# Nanobody substitutions against a rhodanese domain

A glutamate on a short helix marks this site on a rhodanese domain-containing protein from Actinomycetota, placing a negative charge beside a patch of alanines, valines and leucine. The binder is a nanobody. All structures and binding changes described here are computational predictions rather than observations.

Target sequence: MDHTVHEVTVEELAASREGGVTVLDVRSPQEYAQGHVPGAVNVTLEELLSAPAAAGTDGVHVVCQSGHRSAEAVRALQEAGVTAVSVAGGTSAWIESGRDVEGGEQ

Starting nanobody: QWQLVESGGGLVQAGGSLRLSCTASGFDFSRFFFGWYRQTAGNEREWVAFIFRAGSAFYADSVKGRFTISRDNAKNTVYLQMNSLKPEDTAVYYCAAHDPETYESSWGQGTPVTVSS

This is the structural model for those sequences.
């Protein structure tokens, strides 16, 4: 049994987004509103822990600010039987890579 | 004195539509996320849809593309728009309020939906 939280890079996330995968942003609504990976859907860590089935049965990519909250979320999803991966370096790494964000203040 | 009141259920022909409403009173609506659930006789209550505090919506596979959950925080109301209804959607539909901080849930009394073939 593999208990390791599986990770992908922001480059892999970018490629997966073009294929239509679900991206969950587990940060607070305030963090999300200030800028998020385009197409990401906000479900706070607390909400996801309360309702892990909401992630569905197909694989999801989970992102937070730096990777810690998304790793916790992925562990919970795996316990509920959902295939999930955490985005290494989170939204911070996405921004540092020079990629655009959705939302946020201009 | 939490209260959830569902409405909008009834009898509809297959292929038809219904809109369910769930009005909450007596509490801070924006603090909760909400779900619709349904139950047929002799079976466990099954999850249909969630809407989270930021407005993100998620659906059970059996209803994806046909049902839409929404919330209006100003009216303290959650909706379930049910389109392309099938006889298999016949059930009592329940609204639930979920507190993600305490893990407590409050339930409405349910509204029956019958979809005739």
């Amino acid at each position: 049994m593999d208990h390791t939280v599986h990770e992908v890079t922001v480059e892999e996330l970018a490629a997966s987004r073009e294929g239509g995968v679900t991206v969950l942003d587990v940060r607070s609504p305030q963090e999300y509103a200030q800028g998020h990976v385009p197409g990401a859907v906000n479900v706070t860590l607390e909400e996801l822990l309360s309702a892990p089935a909401a992630a569905g049965t197909d694989g999801v990519h989970v992102v937070c600010q730096s990777g810690h909250r998304s790793a916790e979320a992925v562990r919970a999803l795996q316990e509920a039987g959902v295939t999930a991966v955490s985005v290494a370096g989170g939204t911070s790494a996405w921004i540092e890579s020079g990629r655009d964000v959705e939302g946020g203040e201009q | 004195q939490w209260q959830l009141v569902e409405s909008g259920g009834g009898l509809v022909q297959a292929g038809g539509s219904l809109r369910l409403s769930c009005t909450a009173s007596g509490f801070d609506f924006s603090r909760f996320f909400f779900g619709w659930y349904r139950q047929t006789a002799g079976n466990e209550r099954e999850w249909v849809a969630f809407i989270f505090r930021a407005g993100s919506a998620f659906y059970a596979d059996s209803v994806k593309g046909r049902f839409t959950i929404s919330r209006d925080n100003a009216k303290n109301t959650v909706y379930l728009q049910m389109n392309s209804l099938k006889p298999e959607d016949t059930a009592v539909y329940y609204c639930a309020a979920h507190d993600p901080e305490t893990y407590e849930s409050s339930w409405g009394q349910g509204t029956p939906v019958t979809v005739s073939s």

Numbering runs sequentially along each chain, with no antibody scheme. The glutamate, target E47, forms a salt bridge with binder R53 in CDR2, and binder F33, F52 and P100 gather around it. CDR2 also extends along the target loop from V41 to T44. Each step alters the working design, the best-ranked sequence so far, which at first is the starting nanobody.

1. Problem: What does A54->H do in the binder's CDR2? Solution: It ranks far worse. The alanine rests against target N42, whereas the histidine variant has no reliable binding pose. The ring may need more room than this spot offers.

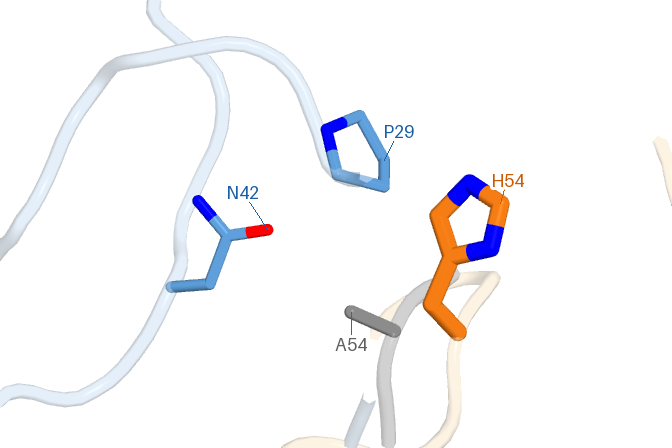
A54->H near target P29 and N42, with the old side chain gray, the new one orange and target residues blue. Each close-up shows one of several predicted models, with close polar atoms joined by dashes; the text counts only contacts that most of the models share.

2. Problem: How does F52->L, also in CDR2, fare? Solution: The variant is expected to be a much weaker binder. F52 lies against target V43, E47, A51 and A54, spanning loop and helix. With leucine, the complex cannot be modelled confidently, perhaps because the smaller side chain cannot cover that span.

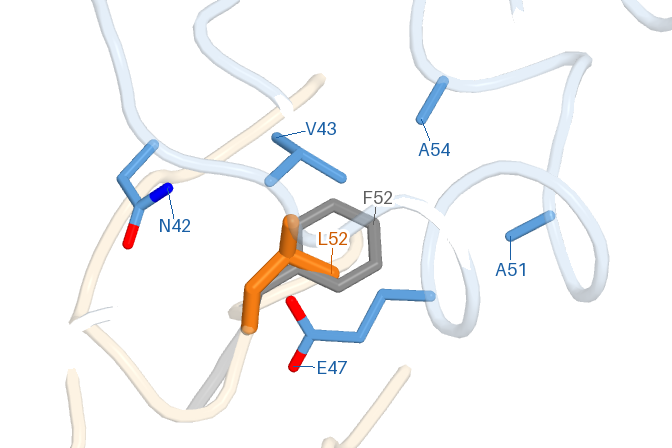
F52->L laid onto the earlier pose, with target V43, E47, A51 and A54.

3. Problem: What happens when F33->L in CDR1 is paired with F58->L in CDR2? Solution: The pair ranks about the same and is not kept. Binder position 33 retains target E47 but gives up S50 and A51, while position 58 retains target L24 and V41 but gives up V43 and A54. Binder F52 also loses some helix contact, and R53 its hydrogen bond to target T44. These losses do not explain the unchanged rank.

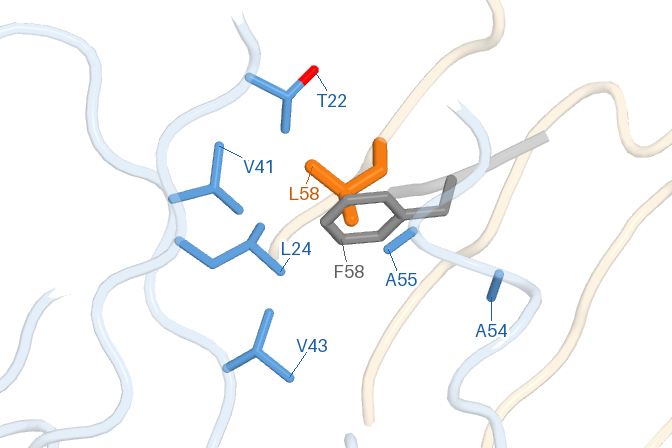
F58->L beside target L24, V41, V43 and A54.

4. Problem: Does D99->S in CDR3 change the prediction? Solution: Expected affinity is essentially unchanged, so the working design stays. The aspartate has no steady target partner, and serine only grazes target S50. The charge seems to matter little here.

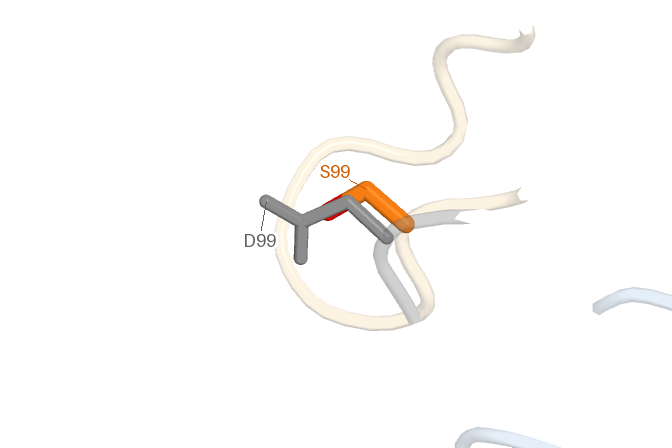
D99->S, with no target residue near enough to draw.

5. Problem: What follows from S56->L in CDR2? Solution: A large predicted loss. Binder S56 hydrogen-bonds to the backbone of target N42, and the leucine variant finds no dependable pose. Leucine's side chain cannot form that bond, and its bulk may also crowd the loop.

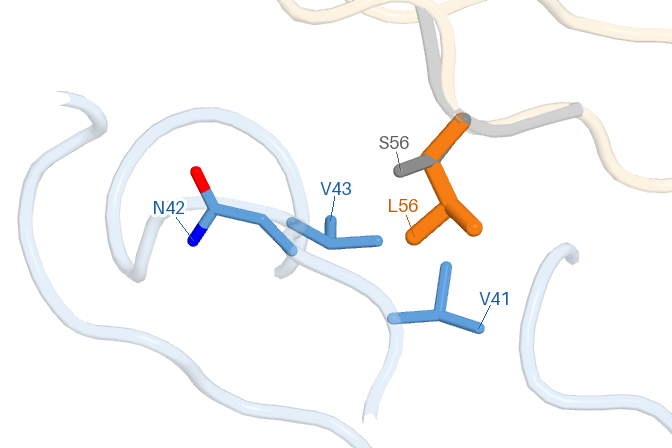
S56->L superimposed on the earlier pose, beside target V41, N42 and V43.

6. Problem: How do F58->Y and the CDR3 substitution P100->Q rank together? Solution: Far worse. Binder F58 covers the nonpolar patch around target L24 and V41, and P100 leans on target E46 and E47, but the variant's placement is uncertain. A hydroxyl in that patch or a looser CDR3 could be responsible, and this step cannot separate them.

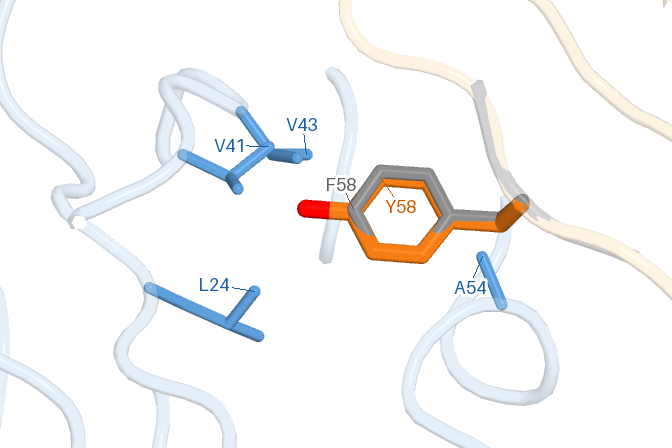
F58->Y laid onto the earlier pose, with target L24, V41, V43 and A54.

7. Problem: What about F52->I in the binder? Solution: It is expected to reduce affinity sharply. Phenylalanine's fit between target V43 and the helix gives way to no credible pose. Since isoleucine and leucine are both hydrophobic, the position appears to need the ring's size or flat shape too.

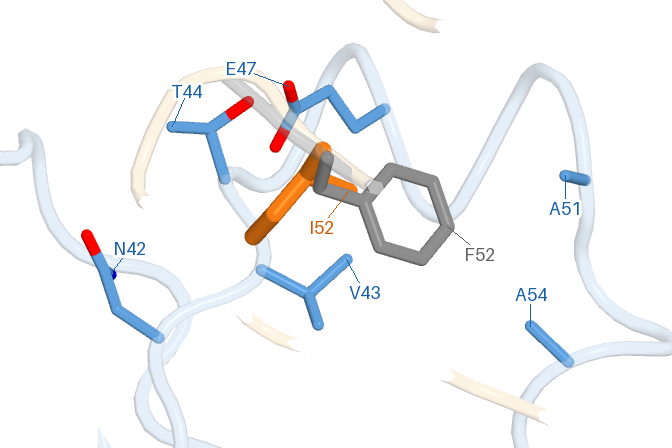
F52->I superimposed on the earlier pose, near target V43, E47, A51 and A54.

8. Problem: What comes of combining F52->S and S56->D in CDR2? Solution: A much weaker binder is expected, with no trustworthy pose. Serine removes the ring that meets target V43 and the helix, while aspartate replaces the hydroxyl bonded to the backbone of target N42. Lost nonpolar surface, a poorly accommodated charge or both could account for it.

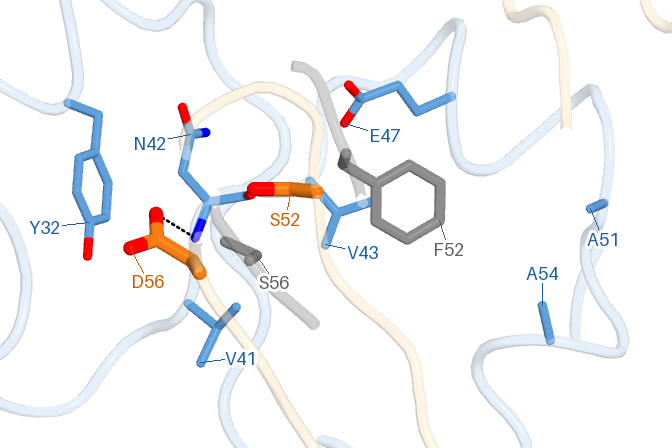
F52->S and S56->D with target residues including N42, V43, E47 and A51.

9. Problem: Where does F33->P in CDR1 land? Solution: It ranks worse. Binder F33 sits against target E47, S50 and A51, and the proline variant cannot be placed with confidence. Proline reaches less far and restricts the backbone, either of which might disturb the fit.

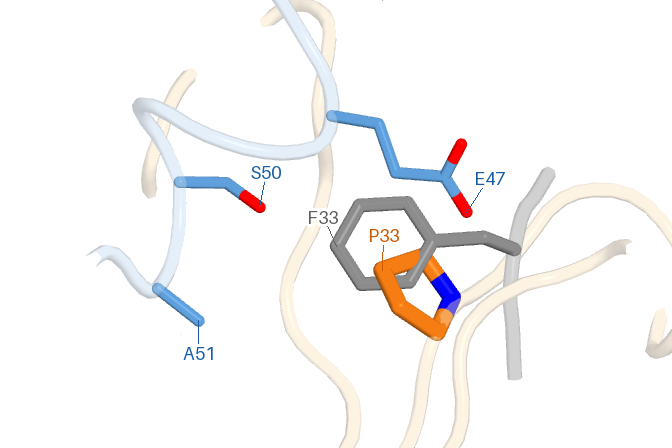
F33->P beside target E47, S50 and A51.

10. Problem: How does the binder respond to F33->H with F52->K? Solution: The predicted loss is large. Both phenylalanines touch target E47 and A51, and no convincing complex emerges without them. Lysine might seem a partner for the glutamate, but binder R53 already fills that role. The result fits the earlier losses at position 52, though histidine may contribute.

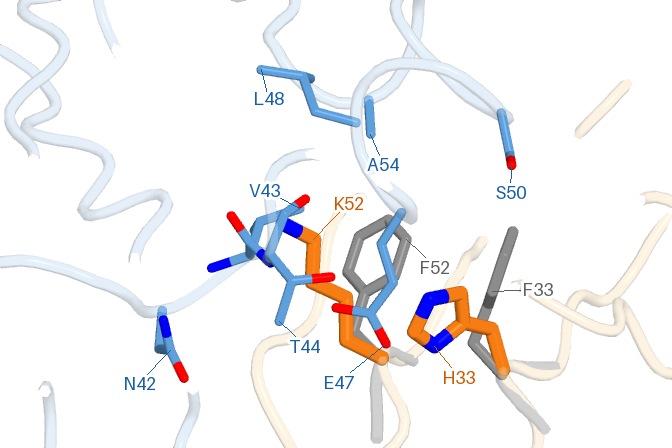
F52->K and F33->H laid onto the earlier pose, near target V43, E47, S50 and A54.

11. Problem: What does the binder's F58->L do alone? Solution: It ranks far better and becomes the working design. Leucine keeps target L24, V41 and A54 while releasing V43. Elsewhere, binder A54 gains contact with target P29, S56 with target N42, and Y103 with target L49, although binder F33, W47 and F50 each lose some contact with the helix. The smaller side chain may let the nanobody settle differently. Step 3 differs from this variant only by F33->L, which evidently cancels the gain.

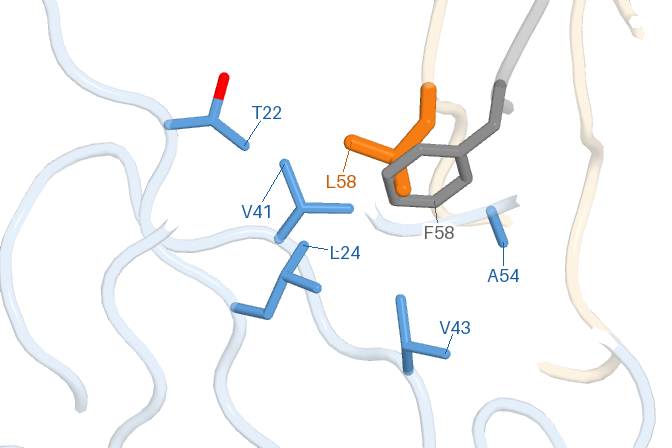
F58->L among target T22, L24, V41, V43 and A54.

12. Problem: With binder L58 in place, what is the effect of S56->Y? Solution: It is expected to reduce affinity greatly. Tyrosine trades the hydrogen bond to target N42 for contact with target L24, V41 and V43. Binder L58 meanwhile loses L24 and V41, suggesting that the two side chains compete for one patch.

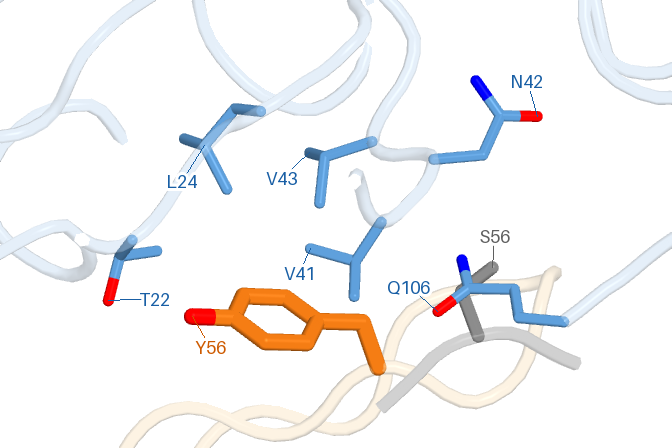
S56->Y with target residues including L24, V41, N42 and V43.

13. Problem: How do S30->R and F33->L fare together in CDR1? Solution: They rank far worse. Binder position 30 has no lasting target contact before or after. L33 holds target E47 but loses A51, which binder F50 picks up. The comparison of steps 3 and 11 points to the missing ring, although a cost from arginine cannot be excluded.

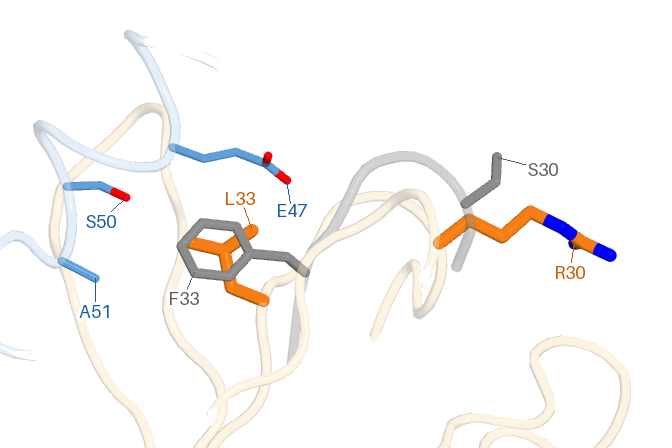
F33->L and S30->R, with target E47, S50 and A51.

14. Problem: What results from A57->T in CDR2 plus Y103->L in CDR3? Solution: A predicted loss. Binder position 57 only brushes target V41 either way. Y103 lies against target L49 and S50, whereas leucine keeps just S50, making its shorter reach a plausible but unisolated cause.

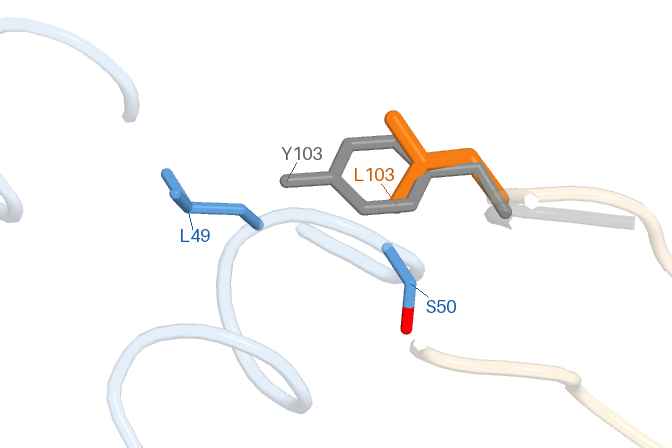
Y103->L next to target L49 and S50.

15. Problem: What does the binder substitution Y103->S do by itself? Solution: The variant is expected to be a far weaker binder. Serine loses target L49 and scarcely reaches S50, and the nanobody shifts. Its framework gains contacts, W47 with target T57 and K64 with target T22, but R53 loses its packing and backbone hydrogen bond with target E47, and binder A54 leaves target P29. Tyrosine may help hold the whole binder in position.

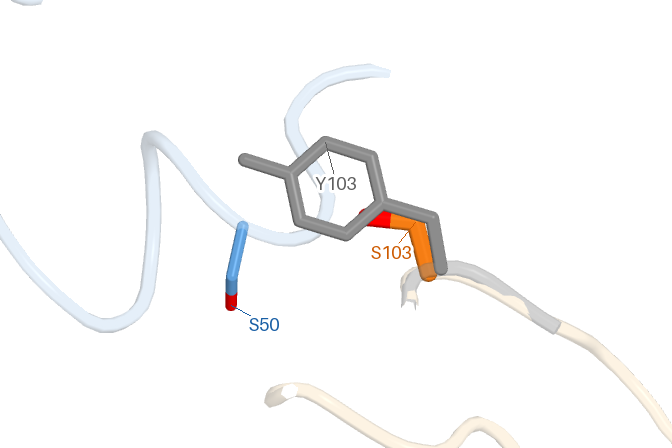
Y103->S near target S50, with the old binder laid onto the new pose.

16. Problem: Where does a binder with L58->Y and Y103->I rank? Solution: Far worse than the working design. L58 meets target L24, V41 and A54, and Y103 meets target L49 and S50, but replacing both leaves the pose unresolved. Extra bulk at 58 and lost reach at 103 are both possible causes.

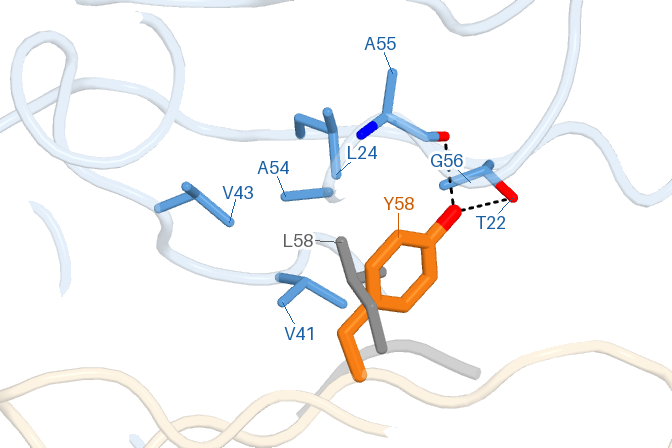
L58->Y with target residues including L24, V41, V43 and A54.

17. Problem: What happens when the binder takes A57->T together with D99->S? Solution: The pair is expected to enhance affinity and joins the working design. Before and after, position 57 only skims target V41 and position 99 target S50, so the contacts offer no explanation. D99->S is neutral on the starting nanobody and A57->T is never tested alone, so the credit belongs to the pair.

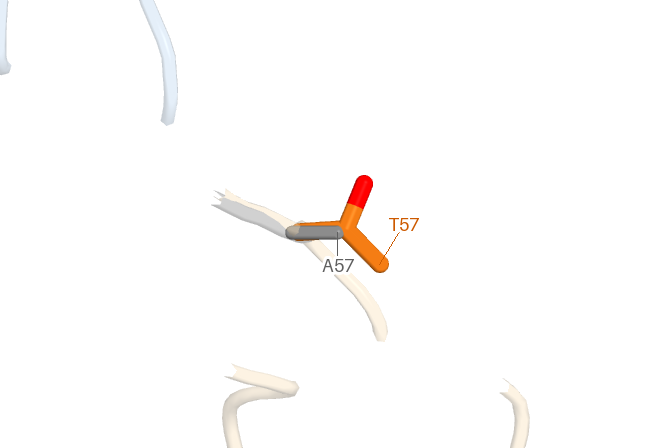
A57->T, with no target residue close enough to appear.

The best design overall carries A57->T, F58->L and D99->S. It ranks far better than the start, and its interface is predicted with moderate confidence.

Final nanobody: QWQLVESGGGLVQAGGSLRLSCTASGFDFSRFFFGWYRQTAGNEREWVAFIFRAGSTLYADSVKGRFTISRDNAKNTVYLQMNSLKPEDTAVYYCAAHSPETYESSWGQGTPVTVSS

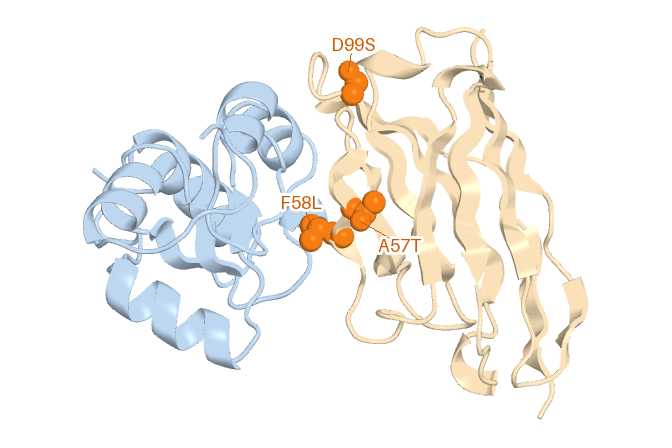
The final complex, with the target pale blue, the binder pale orange and the side chains that differ from the start as orange spheres.

Against this target, the predictions favor an interface centered on CDR2, with aromatic rings along the target helix. Binder F52 bridges target V43 and the helix, F33 covers target E47 and A51, and Y103 reaches target L49 and S50. Binder R53 supplies the salt bridge to target E47 and a hydrogen bond to T44, with P100 alongside, although R53 is never varied and P100 never alone.

At the patch formed by target L24 and V41, the predictions prefer leucine to phenylalanine at binder position 58, and both combinations containing tyrosine there rank poorly. Near target N42 they favor small binder residues, alanine at 54 and a hydrogen-bonding serine at 56. Binder T57 and S99 are favored as a pair at the margins. The changes to avoid are added bulk at binder positions 54 and 56 and removal of the rings at 33, 52 and 103.